A nanobody against the protein component of ribonuclease P

The binder covers a patch of helix, strands and a lysine-bearing loop on the ribonuclease P protein component from Pseudomonadota. The surface mixes positively charged side chains with exposed hydrophobic ones.

Target sequence: MQRLTKHQRIRTRPEYGRVFNQSKKIHSPHFTLLVHWTMQDQPARLGLIISKKAAPKAVDRNRIKRLVRESFRRQKSLKAADYVVVAKPSVKQLTNQQVLTCLQHLWQRI

Starting nanobody: QVKLEESGGGLVQAGGSLRLSCAASGSISSIYYMGWFRQAPGKEREFVADIIIDNGSIYYADSVKGRFTIYRDNYKNTVYLQMNSLKPEDTAVYYCNALDLDTEREYWGQGTQVTVSS

The predicted pose of the binder on its target:
């Protein structure tokens, strides 16, 4: 499983806040995708919020984090933006395949 | 639907201490983090510290690390900022800030003035 580089991750709390304040929000039953457009020469970057309300067990939070990172990595033509994925409480009911399918549909709606 | 009320600001001499408080009210069950930003005259608002409500993880700006301590009252929706070894450069309006996941928005208090005289 390949990991995201530091240049592909949103790294600070102010950067997360900026996305929540200035983003296109794409809602789905299990995730919200927030898109904050950046300068076109910047890499696409990923941030994740998976609360205990969404996934009470740490093993489930880690599973969902890995699936979101993998789904992001597979996208070959994302525009320069900061992307934040917020998991909803219904996500804990999903299998790995269901999570990946939901995320693929989100990426297509950008 | 989240209301934040700051208190505890004031005038203090360099080297002194203050404790700021931020009480959250309203629809608070989905607050993910609470924390503090500050804004000095003519400068952009800057991050100071926050705490993730779920797990207690704490983050500090480098400029305040070792001098400021953020902590939460387990029985109240209140976050505190203990500010020690204050410097004139810490003079600013301090704003409480929270992220609510249900509304997917940040909320801000009205600010409390901290003035550190040399």
């Amino acid at each position: 499983m390949q990991r995201l580089t530091k240049h592909q991750r949103i790294r600070t709390r102010p950067e997360y806040g900026r996305v929540f304040n200035q983003s296109k929000k794409i809602h789905s039953p299990h995730f919200t995708l927030l898109v904050h457009w950046t300068m076109q020469d910047q890499p696409a970057r990923l941030g994740l919020i998976i609360s205990k309300k969404a996934a009470p067990k740490a093993v489930d939070r880690n599973r969902i984090k890995r699936l979101v990172r993998e789904s992001f990595r597979r996208q070959k033509s994302l525009k320069a933006a900061d992307y934040v994925v917020v998991a909803k409480p219904s996500v804990k009911q999903l299998t790995n395949q269901q999570v990946l399918t939901c995320l693929q549909h989100l990426w297509q709606r950008i | 639907q989240v209301k934040l009320e700051e208190s505890g600001g004031g005038l203090v001499q360099a080297g002194g201490s203050l404790r700021l408080s931020c009480a959250a009210s309203g629809s608070i069950s989905s607050i993910y983090y609470m924390g503090w930003f500050r804004q000095a005259p003519g400068k952009e608002r800057e991050f100071v510290a926050d705490i993730i409500i779920d797990n207690g993880s704490i983050y500090y700006a480098d400029s305040v690390k070792g001098r400021f301590t953020i902590y939460r009252d387990n029985y109240k929706n209140t976050v505190y900022l203990q500010m020690n070894s204050l410097k004139p450069e810490d003079t600013a309006v301090y704003y409480c800030n929270a992220l609510d996941l249900d509304t997917e928005r940040e909320y801000w208090g009205q600010g409390t003035q901290v003035t550190v005289s040399s």

All structures and binding changes here are computed predictions, and none has been confirmed by measurement. Residues are numbered sequentially along each chain, not by an antibody scheme. Each candidate carries one or more replacements in the binder and is compared with the parent, the best design so far.

Does T103R, in CDR3, improve binding, or is it a liability? It is a predicted liability. Binder Thr103 only grazes target Lys25, and with arginine there the candidate has no reliable pose. Added positive charge near a lysine may be unwelcome. The starting design remains the parent.

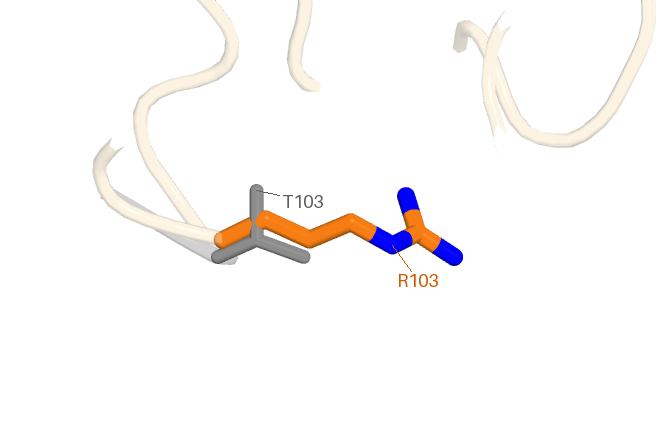
T103R, with the old side chain in gray and the new in orange; target residues, blue in these close-ups, are too distant to be drawn. Only one of the repeated predictions is pictured each time, with dashes for its possible hydrogen bonds; the text follows the consensus of the predictions, so the two can differ.

Is a candidate with S30D, Y32D, D50L and D102R worse at binding than the parent? Yes, it is predicted to be worse. In the parent, Ser30 hydrogen-bonds to target Lys53, Tyr32 rests on target Ile49 and Ser51, Asp50 forms a salt bridge with target Arg13, and Asp102 brushes target Lys53. The candidate cannot be placed with confidence, and no single replacement can be blamed.

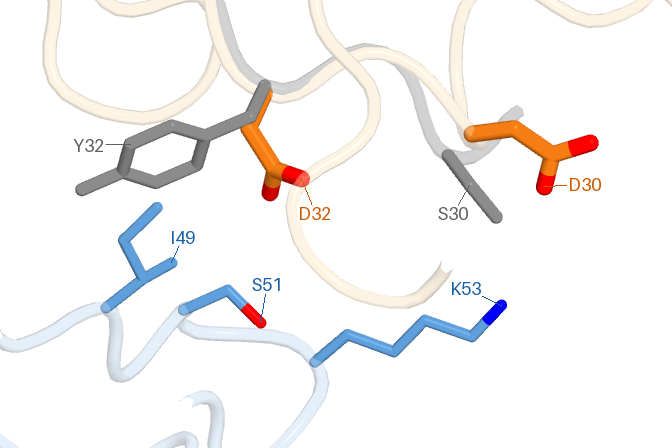
Y32D and S30D laid onto the parent's pose, with target Ile49, Ser51 and Lys53.

If only better binders are kept, does Y33W with D54M qualify? It doesn't; predicted binding drops sharply. Tyr33 in CDR1 lies against target Arg13, while Asp54 in CDR2 holds target Lys52 through hydrogen bonds involving both backbones. No dependable pose emerges. Methionine cannot match aspartate's side-chain hydrogen bonding, though tryptophan's bulk could also matter.

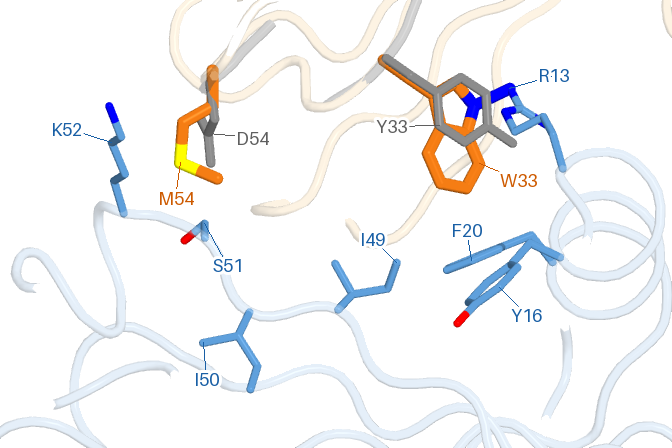
Y33W and D54M, with target residues including Arg13, Phe20 and Lys52.

A quick check on S30G: gain, loss, or wash? A wash, by prediction. Glycine gives up the hydrogen bond from CDR1 to target Lys53 and makes no lasting contact, which suggests that bond contributes little. The parent is unchanged.

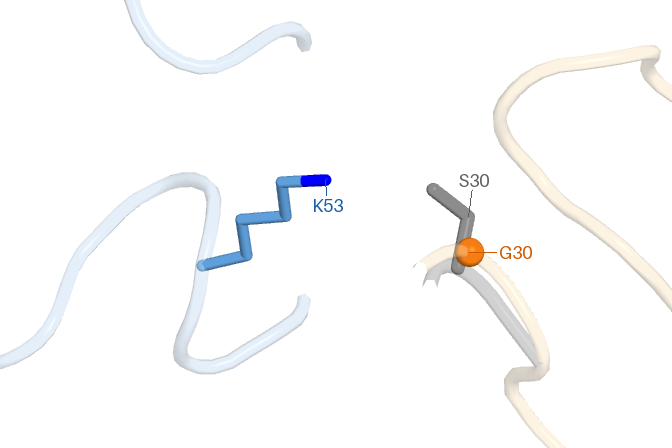
S30G beside target Lys53.

Say we build in N55F, L101Y, D102Y and E104S. Gain, loss, or no real change? A large predicted loss. Asn55 and Asp102 have little or no contact to lose, but Leu101 sits on target Ile49, and Glu104 lies against target Phe20 and hydrogen-bonds to target Lys25 and Thr32. The new pose is uncertain; reshaping this much of CDR3 may spoil its fit.

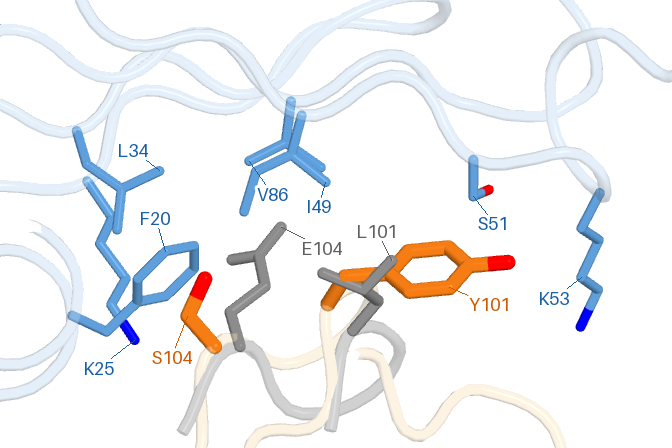
E104S and L101Y laid onto the parent's pose, with target residues including Phe20, Lys25 and Ile49.

Does E106V help binding or hurt it? It is predicted to help. Glu106 in CDR3 rests on target Gly17 and hydrogen-bonds to target Asn21, whereas valine only skims these and target Phe20. Elsewhere, binder Ser57 gains a hydrogen bond to target Arg13, and binder Tyr59 meets target Thr12. The benefit may come from this resettling, since valine's own contacts do not explain it. This candidate becomes the parent.

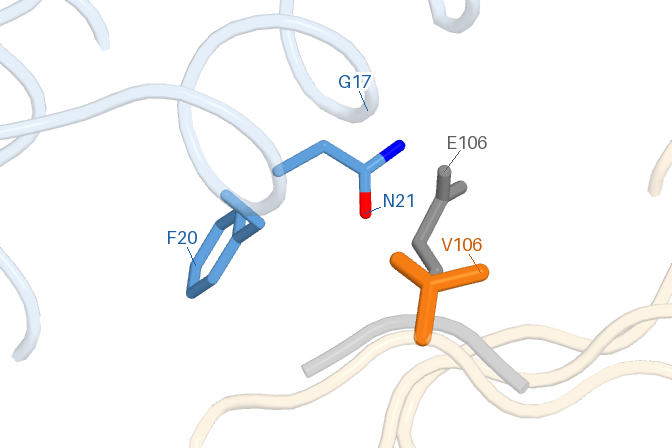
E106V with target Gly17, Phe20 and Asn21.

Is the E104L candidate worse at binding than the parent? Yes, far worse in the prediction. Glu104 hydrogen-bonds to target Thr32 and, through its backbone, to target Lys25. Leucine has no polar side-chain group to offer, and no trustworthy pose is found. In this parent, the glutamate seems to help seat CDR3.

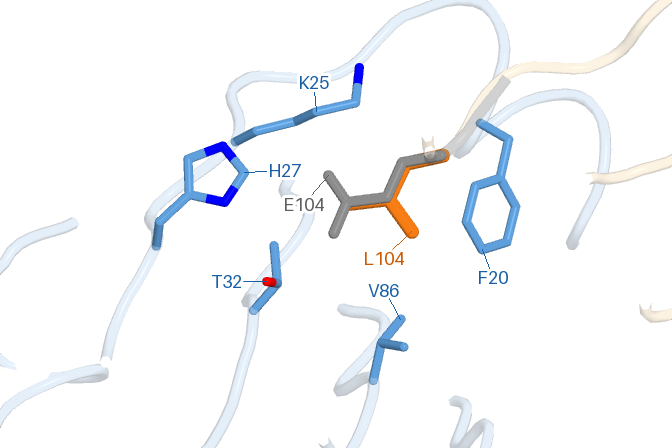
E104L with target Phe20, Lys25, His27, Thr32 and Val86.

Does Y32I with L99M make the cut as an improvement? It doesn't; modelled binding falls steeply. Tyr32 covers target Ile49 and Ser51, and Leu99 in CDR3 leans on target Phe20. Both replacements are hydrophobic, yet the pose becomes unreliable, so shape may matter at one or both sites.

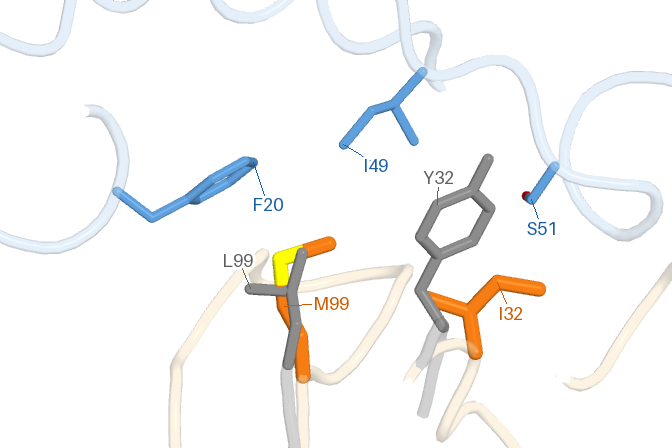
L99M and Y32I laid onto the parent's pose, with target Phe20, Ile49 and Ser51.

What about D50G with D54Q: gain, loss, or wash? A heavy computed loss. Both aspartates in CDR2 face basic residues, Asp50 forming a salt bridge with target Arg13 and Asp54 hydrogen-bonding to target Lys52. The candidate has no convincing placement, plausibly because it sheds negative charge against a positive surface.

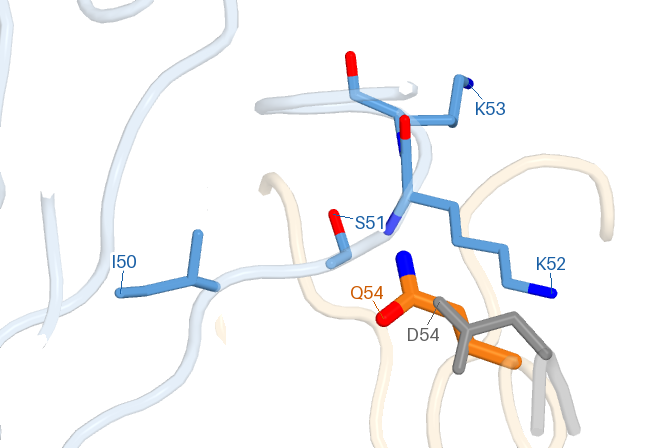
D54Q laid onto the parent's pose, with target Ile50, Ser51, Lys52 and Lys53.

Suppose we introduce Y33D and E104L together. Does binding rise, fall, or hold? It is predicted to rise. Tyr33 only grazes target Gly17 in this parent, but Asp33 forms a salt bridge with target Arg13, taking over from binder Asp50. Leu104 trades hydrogen bonds for packing on target Lys25 and Thr32. Binder Asn97 and Leu99 now reach target Arg13, and Leu101 reaches target Phe20, while Ser30 loses its bond to target Lys53 and Tyr32 leaves target Ser51. Since E104L alone fares badly, Y33D makes the difference, perhaps by shifting the binder so that leucine fits. Both carry forward.

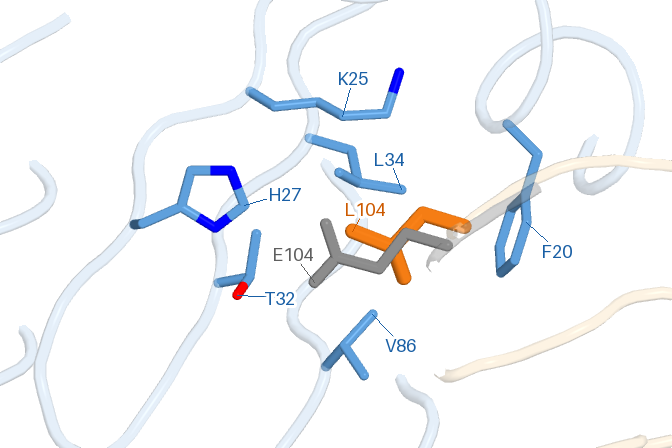
E104L with target residues including Lys25, Thr32 and Val86.

Do Y32N, L99E, D100L and L101T improve binding, or are they a liability? Together they are a severe predicted liability. Tyr32, Leu99 and Leu101 collectively cover target Phe20 and Ile49, and Asp100 just brushes that phenylalanine. The candidate yields no reliable pose. Polar side chains are probably poor substitutes over this hydrophobic patch.

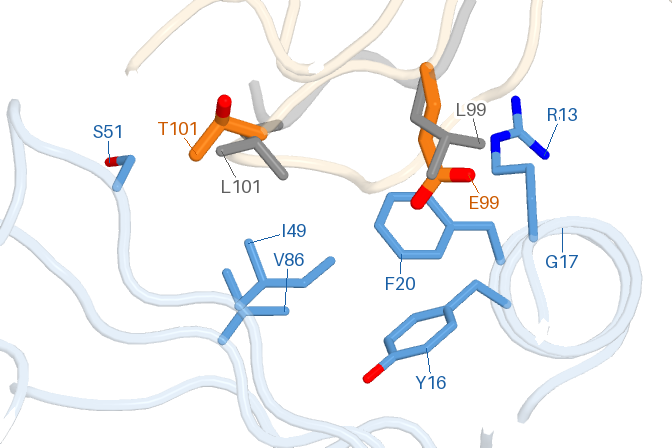
L99E and L101T laid onto the parent's pose, with target residues including Arg13, Phe20 and Ile49.

Is the candidate with S30G, I53L, I58T and V106E worse at binding than the parent? No, it is predicted to be better. Position 30 still only grazes target Lys53, and binder positions 53 and 58 make no steady contact before or after. The restored Glu106 regains its hydrogen bond to target Asn21 and now forms a salt bridge with target Arg13, which it lacked at the start. That bridge is a plausible cause, though it is not tested alone. All four carry forward.

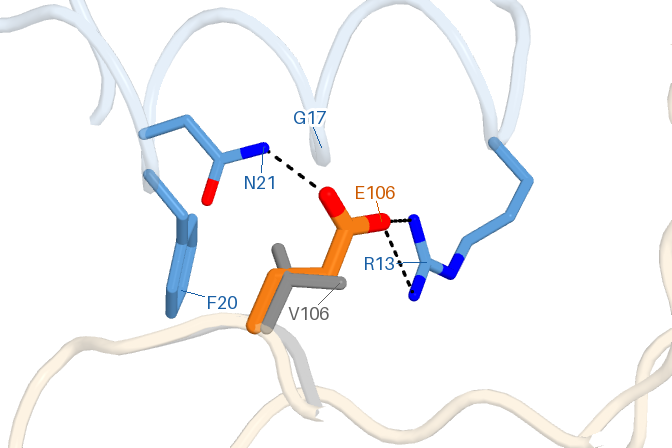
V106E with target Arg13, Gly17, Phe20 and Asn21.

With room only for improvements, does D33S with L101Y qualify? It doesn't; expected binding goes far down. Ser33 barely reaches target Arg13, and the salt bridge passes back to binder Asp50. Tyr101 keeps target Ile49 but leaves target Phe20 for target Ser51 and Lys53. Either lost contact could be costly.

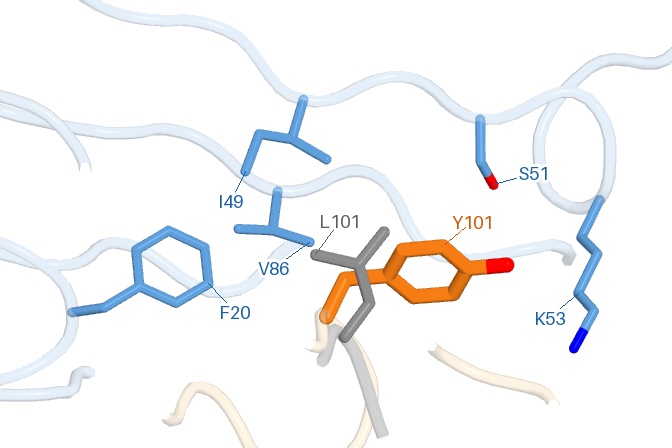
L101Y with target Phe20, Ile49, Ser51, Lys53 and Val86.

A quick check on Y32K, N97T, L101I and L104K: gain, loss, or wash? A predicted loss, with the binder in a different pose. Lys32 leaves target Ile49 for target Phe20 and sits near the like charge of target Arg13. Thr97 loses the hydrogen bond to that arginine. Ile101 moves off target Ile49 toward target Arg13 and Tyr16, while Lys104 leaves target Lys25 and Thr32 for target Tyr16 and a backbone bond to target Ile50. Charge repulsion may contribute.

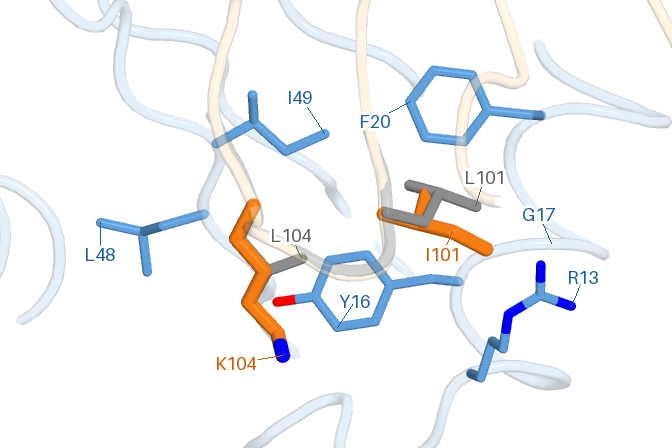
L104K and L101I, with the parent laid onto the new pose, near target residues including Arg13, Tyr16 and Phe20.

Say we put A98V and E106Q into CDR3. Gain, loss, or no real change? A predicted gain. Valine, like alanine, only skims target Arg13. Gln106 swaps the salt bridge to that arginine for a hydrogen bond, stays on target Gly17 and lets go of target Asn21. These contacts do not explain the gain, but they suggest the charge is dispensable here. Both replacements are kept.

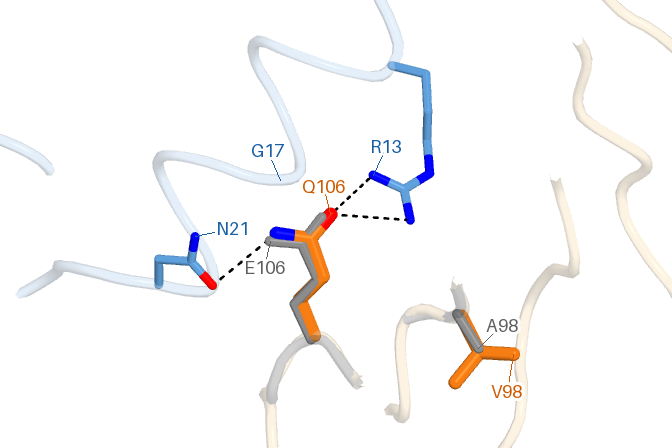
E106Q and A98V with target Arg13, Gly17 and Asn21.

Does L101K with L104Y improve binding, or is it a liability? It is a major liability in the model. Leu101 lies on target Phe20 and Ile49, and Leu104 on target Lys25, Thr32 and Val86. The candidate cannot be positioned reliably. A positive charge on the hydrophobic patch, a bulky ring against the strands, or both, may be responsible.

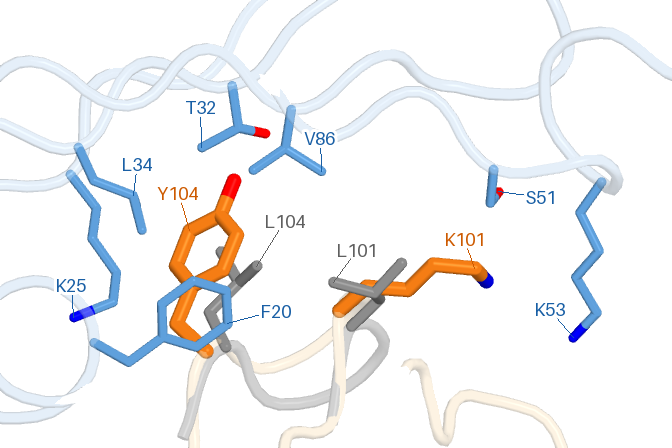
L104Y and L101K laid onto the parent's pose, with target residues including Phe20, Lys25, Thr32 and Val86.

The best design overall carries S30G, Y33D, I53L, I58T, A98V, E104L and E106Q. It is predicted to bind far better than the start, with a confidently modelled interface.

Final nanobody: QVKLEESGGGLVQAGGSLRLSCAASGSISGIYDMGWFRQAPGKEREFVADIILDNGSTYYADSVKGRFTIYRDNYKNTVYLQMNSLKPEDTAVYYCNVLDLDTLRQYWGQGTQVTVSS

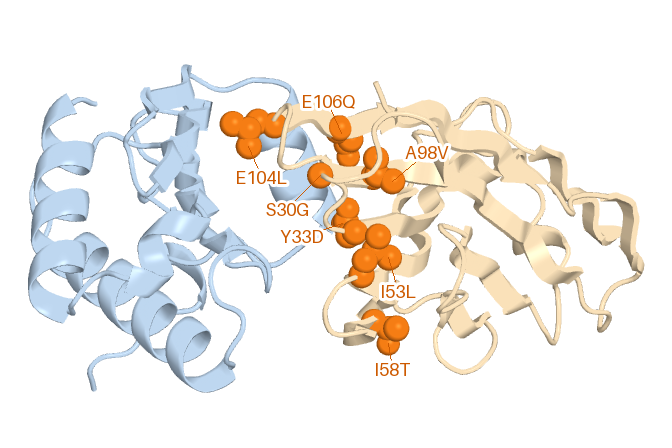
The final complex, with the target pale blue, the binder pale orange and side chains that differ from the start as orange spheres.

The predictions favor a binder that surrounds target Arg13, with Asp33 supplying a salt bridge, Asn97 and Gln106 hydrogen bonds, and Phe47, Asp50 and Leu99 packing. They also favor Asp54 against target Lys52, and Tyr32, Leu99 and Leu101 over the hydrophobic patch at target Phe20 and Ile49. Framework Phe37 and Phe47 cover target Pro14. Leucine suits binder position 104 when Asp33 is present, but not in the earlier Tyr33 design. The preference at position 106 also appears to depend on its surroundings, and position 30 tolerates glycine.

The predictions argue against adding lysine or arginine at this already basic interface, against removing Asp33, Asp50 or Asp54, and against changing Tyr32, Leu99 or Leu101, even to other hydrophobic residues. Most of these warnings rest on grouped replacements, so they are firmer for the combinations than for any one position.